Engineer: The target is an HTH arsR-type domain-containing protein from Lactobacillaceae: MAIDEKLFDETHQILKVLSNLTRIKILYLLEDKPYNVSEICAELGLEQSVVSHQLKILRELQLVSATRVKKNNYYQLDDPHILQVINSAMGHAEHVIRGKKHGE

The starting design is an 84-residue minibinder: VSLQWIEYNYRNYLKYDPPLAEILRRLAEEMRRAARRGPEFIEEGFAEVVRRLSEEEVRILRSQFRYSETGRFMLRSVARYKGA

In silico complex, binder last:
């Protein structure tokens, strides 16, 4: 078995975060401060079941973690490297958008 | 710009991006020093550090924080004090 296959598979799982806009928005919210589920729902205009599902995925990928404060779980960034990856993609998207303006 | 936000992101990046974390540490330190004079002076502590940042250090902040709402707010403040 090639060792690089495991690295490619794990990288693929992490990059799947980029295929879902809700997860991207949650990660950027968590750059601001820790949030509980109801706060994320309010910020994004989403139902609790949708947000909870996305948080479960992010937590399973070790991108966020939860801390219990009284009766609520608060979520925070666990590994902020994912934002650095997303920022690079955003930077490329900006170049694509700017190139279209020049083609006017 | 919130001292709490600066300290939160310092903790986020301390292990994973030491150059970024050092900028945030310097911001937090001077903002805390200014806060001893009163909360209305916190922004001046932020501004003092920003005026001394190199172009490379400004680029480091911009590359990390340009896509979140509070990150963009902080970057607008950076641009304001670098232009002064």

Where do they meet?

Analyst: The binder's first helix lies against target residues Leu30 to Pro34, plus Pro80 and His81. Binder residues 63 to 70, spanning the loop between helices 4 and 5, meet target Tyr28, the acidic pair Glu31 and Asp32, and the helical face from Gln84 to Glu94. All structures and binding effects here are inferred by computation, not observed.

Engineer: What does Y67Q do in the first round?

Analyst: It brings a large predicted loss against the starting design, our incumbent. The binder's loop tyrosine rests against target Tyr28, Asn87, Met90 and Glu94, hydrogen bonding to Glu94 and the Gly91 backbone. Glutamine probably cannot cover that surface, though the variant has no reliable pose to inspect.

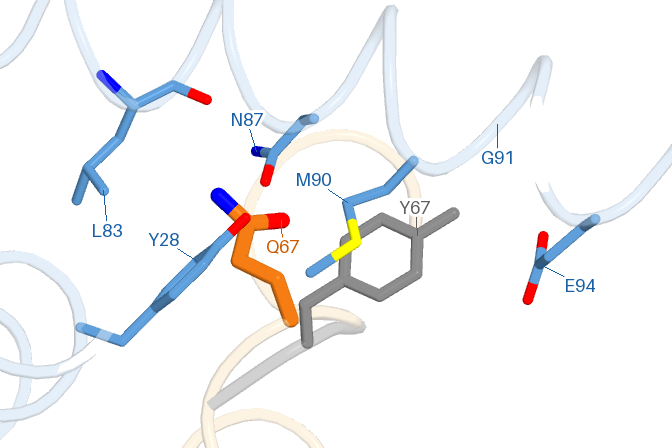
Y67Q overlaid on the earlier pose, with the old side chain gray, the new one orange and target residues including Tyr28, Met90 and Glu94 blue. Throughout, dashed lines are the polar contacts of just the one model drawn; the text goes by what most predictions agree on, which may be fewer bonds.

Engineer: And N12W with D17R?

Analyst: The pair comes out far behind in the prediction. Binder Asn12, in helix 1, only grazes target Leu77 and Pro80, while Asp17 in the following loop hydrogen bonds to target Gln84. Added bulk or the reversed charge could be responsible, but the new contacts are uncertain.

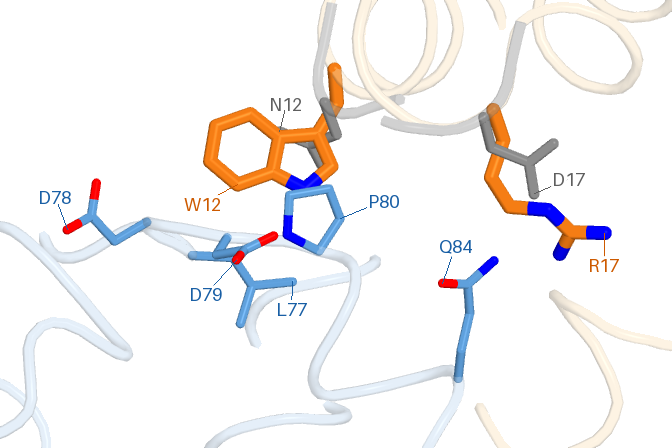
N12W and D17R with target Leu77, Pro80 and Gln84.

Engineer: What about Y8A and Y13N, both in helix 1?

Analyst: Predicted affinity falls sharply. Binder Tyr8 lies along target Glu31 to Pro34 and hydrogen bonds to the Leu30 backbone, while binder Tyr13 covers target Pro80. Removing both rings plausibly strips away much of this helix's packing, and no dependable pose remains.

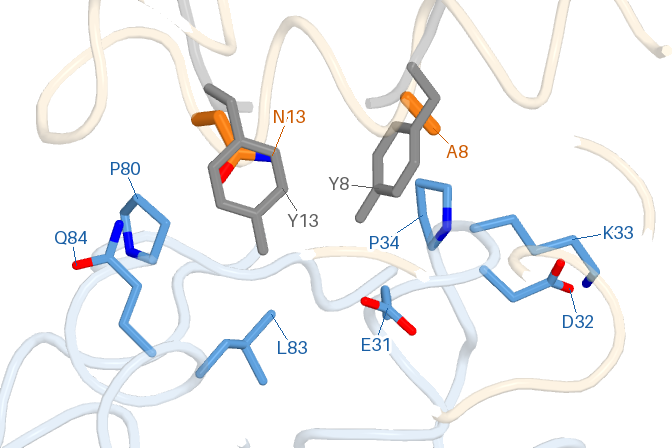
Y8A and Y13N with target Glu31 to Pro34 and Pro80.

Engineer: How does Y16S with T70I fare?

Analyst: Predicted binding is greatly reduced, and the binder's placement becomes unclear. Its Tyr16 leans on target Pro80 and His81, and its Thr70, in helix 5, hydrogen bonds to target Asp32. Serine offers little packing surface and isoleucine may crowd the aspartate, so either could contribute.

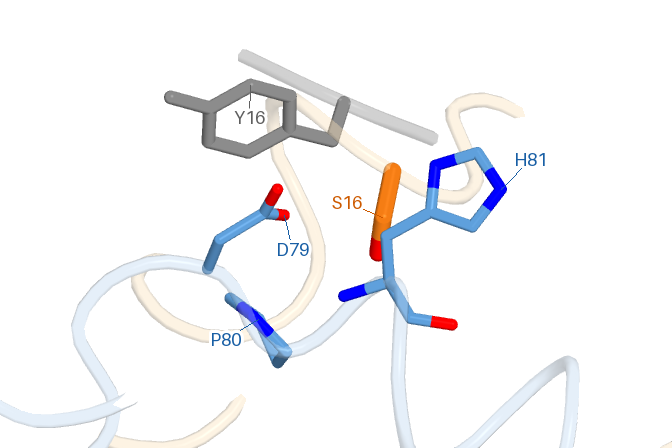
Y16S with target Asp79, Pro80 and His81.

Engineer: Y13Q together with Q64Y?

Analyst: The predicted effect is strongly negative. Besides losing the ring against target Pro80, the binder gives up Gln64 in helix 4, whose amide bridges target Glu31 and Gln84 through hydrogen bonds. Tyrosine seems unlikely to reproduce that geometry, although its position is unresolved.

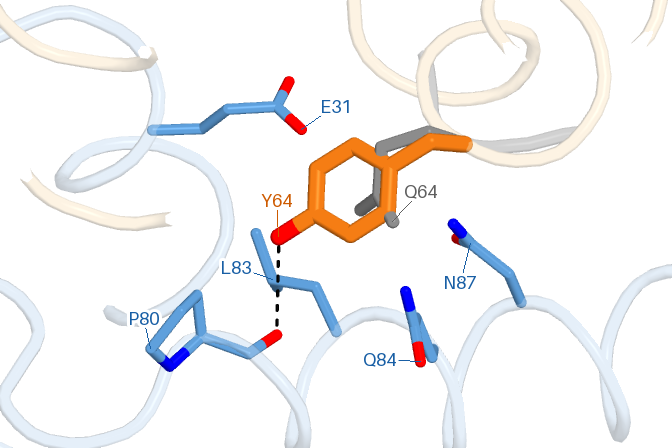
Q64Y with target Glu31, Gln84 and Asn87.

Engineer: Suppose the mutations are Y8R and Y13L?

Analyst: That is a large predicted loss, with no trustworthy pose. Arginine might seem suited to target Glu31 and Asp32, and leucine to target Pro80. However, flat aromatic rings often sit well on proline, and each original tyrosine touches one, so charge or hydrophobicity alone may be insufficient.

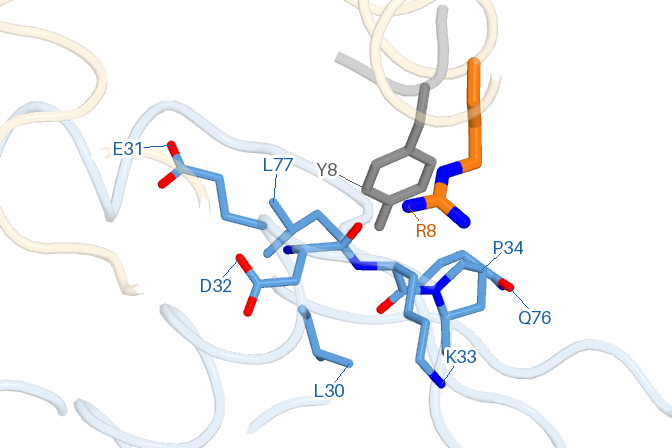
Y8R overlaid on the earlier pose, with target Leu30 to Pro34, Gln76 and Leu77.

Engineer: What happens with W5R and Y67E?

Analyst: Predicted affinity falls steeply. Binder Trp5, in helix 1, rests on target Asp32, and neither replacement can be placed reliably. Glutamate at 67 removes the ring and could repel target Glu94, though its share of the loss cannot be separated from arginine's.

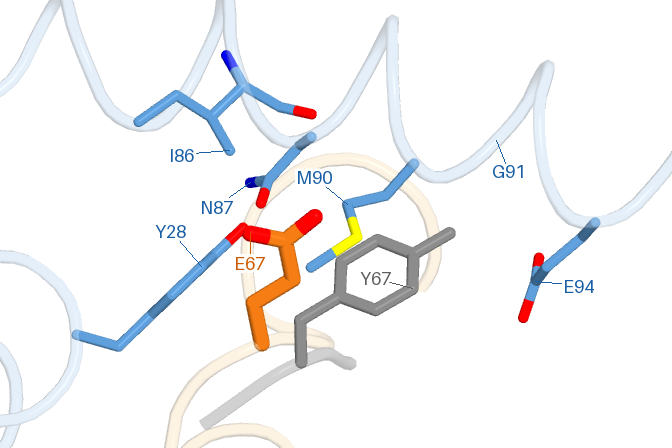
Y67E overlaid on the earlier pose, with target Tyr28, Met90 and Glu94.

Engineer: And W5K with Q64Y?

Analyst: This variant comes out far behind in the prediction, without a settled pose. Any attraction between lysine and target Asp32 apparently fails to offset losing the tryptophan's packing and the glutamine's hydrogen bonds. Q64Y again has a partner, so the blame stays open.

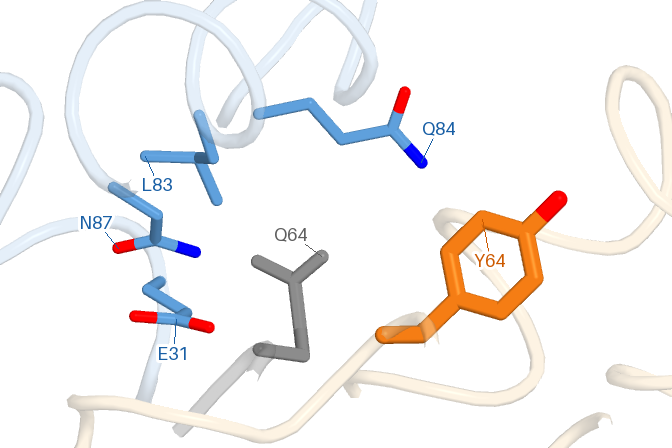
Q64Y with target Glu31, Leu83, Gln84 and Asn87.

Engineer: How about Y16E and R66K?

Analyst: Predicted binding is reduced, though less severely. Binder Arg66, in the loop, forms a salt bridge with target Glu94. Lysine keeps the charge with less reach, while glutamate removes the ring against target Pro80 and His81. Either may matter, as the resulting arrangement is uncertain.

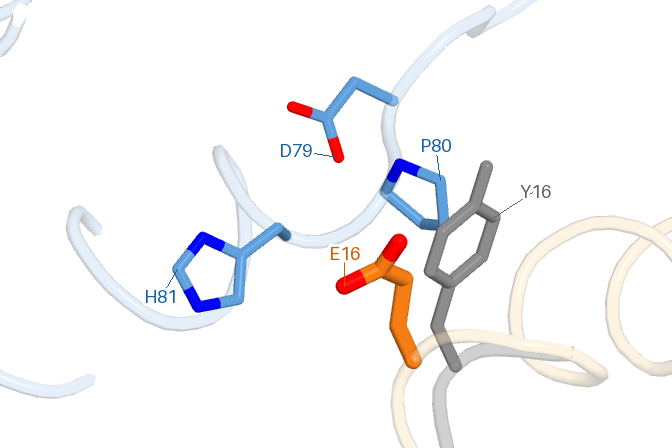
Y16E with target Asp79, Pro80 and His81.

Engineer: What does T70A do alone?

Analyst: It gives a predicted gain and becomes the incumbent. Alanine still touches target Asp32, but a backbone hydrogen bond replaces threonine's side-chain bond. That aspartate also gains hydrogen bonds from binder Trp5, Ser68 and the Glu69 backbone. The smaller side chain probably lets the carboxylate settle against the start of helix 5, where backbone amides can welcome a negative charge.

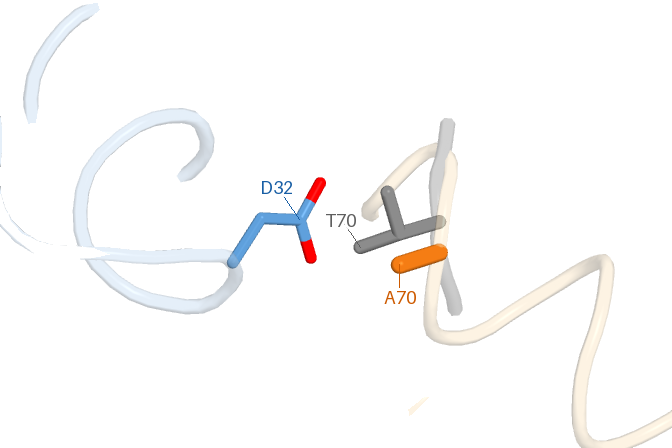
T70A with target Asp32.

Engineer: On that background, Y13I and F65P?

Analyst: The predicted loss is large, leaving no convincing pose. In the incumbent, Tyr13 covers target Pro80 and hydrogen bonds to target Glu31, which binder Phe65 also touches. Isoleucine cannot make that bond, and proline may distort the end of helix 4.

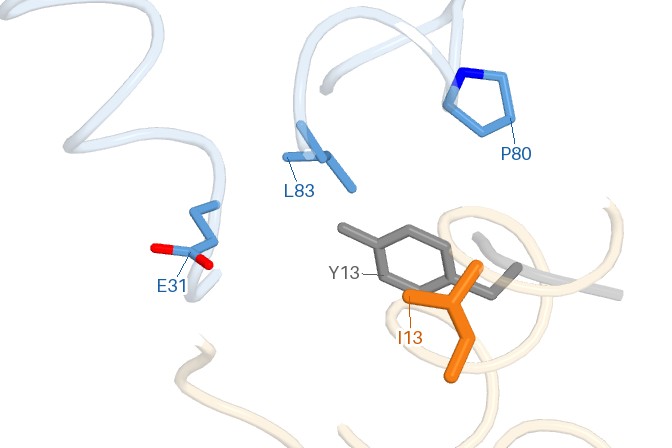
Y13I with target Glu31, Pro80 and Leu83.

Engineer: What of Q64Y with Y67I?

Analyst: Predicted binding is much reduced. The pair removes both the amide bridging target Glu31 and Gln84 and the hydroxyl reaching target Gly91 and Glu94. The new contacts are undetermined, but two anchors are probably disturbed at once.

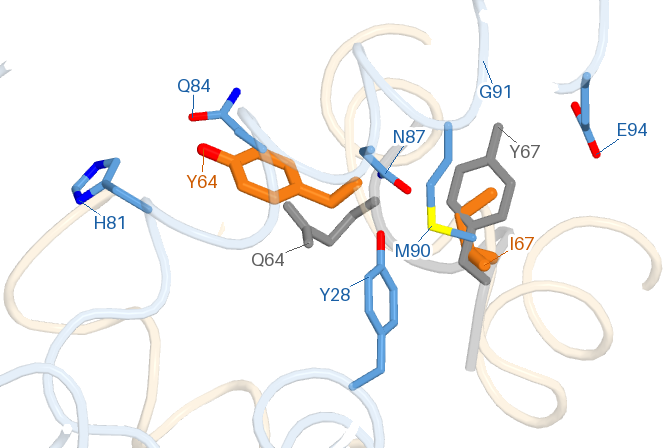
Y67I and Q64Y with target Tyr28, Gln84, Asn87 and Glu94.

Engineer: And the single mutation S68K?

Analyst: Its predicted effect is strongly negative. The binder's loop serine hydrogen bonds to target Glu31 and Asp32. Lysine complements their charge, yet yields no reliable pose, suggesting that this spot needs a short polar group and has little room for a long chain.

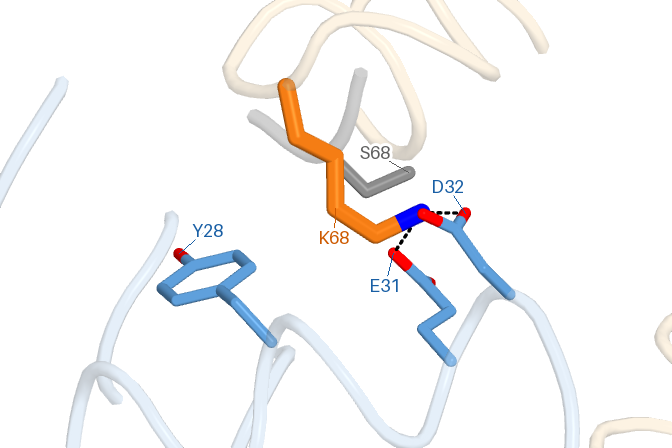
S68K with target Tyr28, Glu31 and Asp32.

Engineer: Where does S63T with Y67Q land?

Analyst: Behind the incumbent in the prediction. The backbone hydrogen bond from binder Ser63 to target Asn87 gives way to a glancing contact. Binder Gln67 still touches target Tyr28 and Met90 but loses Asn87, Gly91 and Glu94. That fits the earlier loss with Y67Q alone, though threonine may contribute.

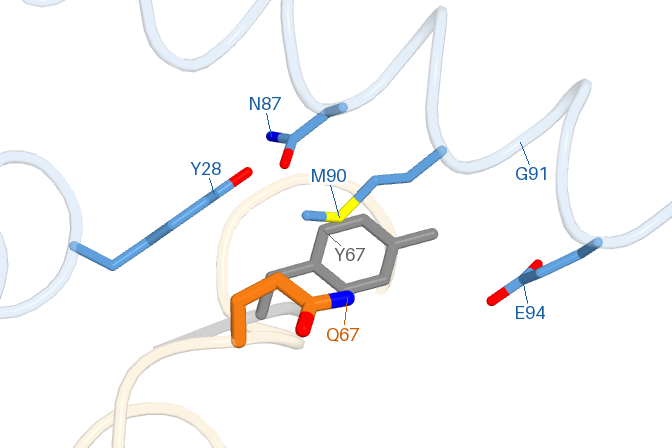
Y67Q with target Tyr28, Asn87, Met90 and Glu94.

Engineer: Y67D combined with A70N?

Analyst: Predicted affinity falls a long way, and the pose is unclear. Aspartate would put a short acid near target Glu94 in place of the ring. Asparagine restores bulk beside target Asp32, possibly disrupting the hydrogen bonds that alanine allows.

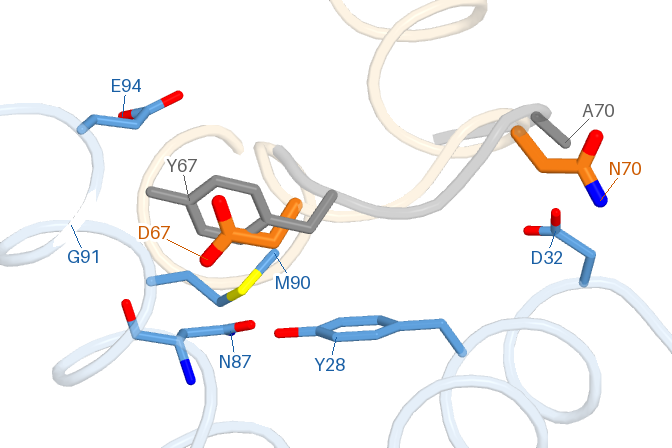
Y67D and A70N overlaid on the earlier pose, with target Tyr28, Asp32, Met90 and Glu94.

Engineer: What about I60R and A84Q?

Analyst: Predicted binding is improved, and both join T70A in the incumbent. Binder position 60 lies in helix 4 and position 84 ends the chain. Neither holds a consistent contact with the target before or after, so the contacts do not explain this gain.

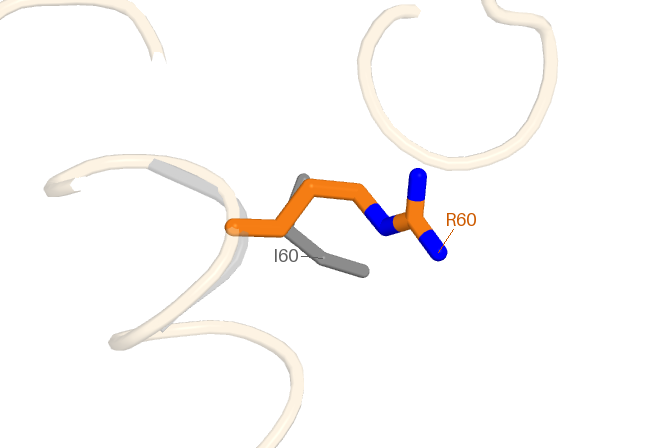
I60R, with no target residue near enough to draw.

Engineer: How do W5F and F73R compare with that?

Analyst: They come out ahead in the prediction and are both kept. Binder Phe5 stays against target Asp32 without tryptophan's hydrogen bond. In helix 5, Phe73 has no lasting target contact, whereas Arg73 just brushes that aspartate and may add favorable charge. Binder Gln4 gains packing against target Lys33, and binder Tyr8 against target Leu30 and Gln76. Meanwhile, hydrogen bonds disappear from binder Tyr13 to target Glu31, and from binder Ser68 and Glu69 to target Asp32. Better packing may outweigh them, but neither mutation can be credited alone.

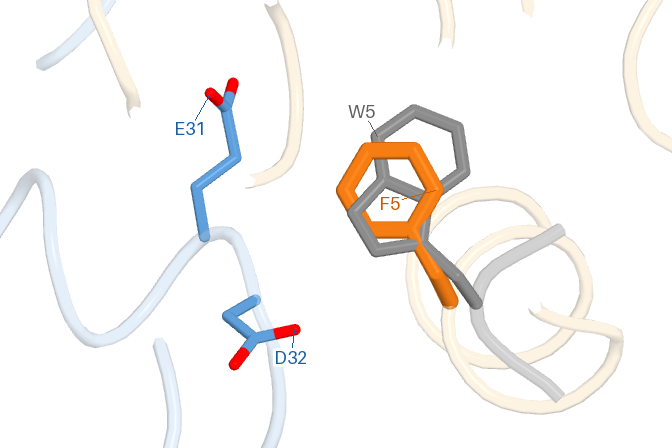
W5F with target Glu31 and Asp32.

Engineer: And Y67T?

Analyst: It causes a large predicted loss. Threonine keeps contact with target Tyr28 and Met90, but loses the packing against Asn87 and Glu94 and both hydrogen bonds. Its hydroxyl presumably sits too close to the binder's backbone to reach where tyrosine's does.

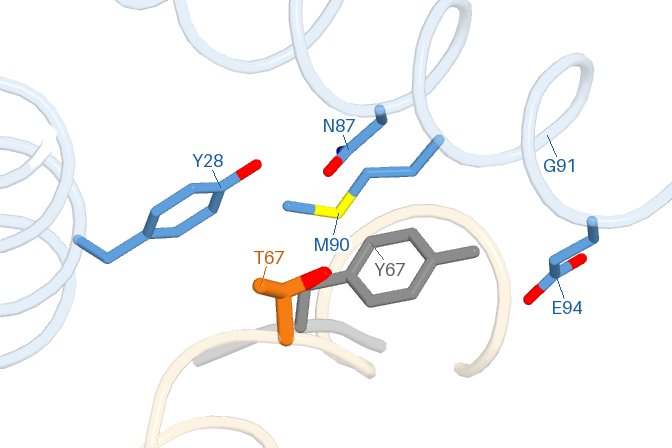
Y67T with target Tyr28, Met90, Gly91 and Glu94.

Engineer: Which design is best overall?

Analyst: The one carrying W5F, I60R, T70A, F73R and A84Q, which comes out far ahead of the start in the prediction and has a confidently modelled interface: VSLQFIEYNYRNYLKYDPPLAEILRRLAEEMRRAARRGPEFIEEGFAEVVRRLSEEEVRRLRSQFRYSEAGRRMLRSVARYKGQ

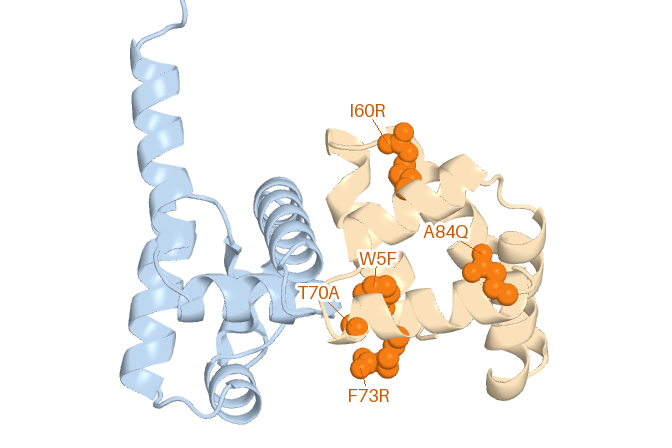
The final complex, with the target pale blue, the binder pale orange and side chains that differ from the start as orange spheres.

Engineer: So what does this target want from a binder?

Analyst: The predictions most clearly favor three binder features, each supported by a single mutation. Tyrosine at 67 spreads across target Tyr28, Asn87 and Met90 while bonding to Gly91 and Glu94. Small, polar serine at 68 suits target Glu31, and alanine at 70 appears to leave room for target Asp32.

With less certainty, because the evidence comes from pairs, they favor tyrosines at binder positions 8, 13 and 16 against target Pro34 and Pro80, and glutamine at 64 between target Glu31 and Gln84. The best design also has aromatic rings at 5 and 65, and arginines at 66 and 73 near target acids. The predictions disfavor shortening Tyr67, stripping rings from helix 1, and putting lysine at 68 merely because the nearby target surface is acidic.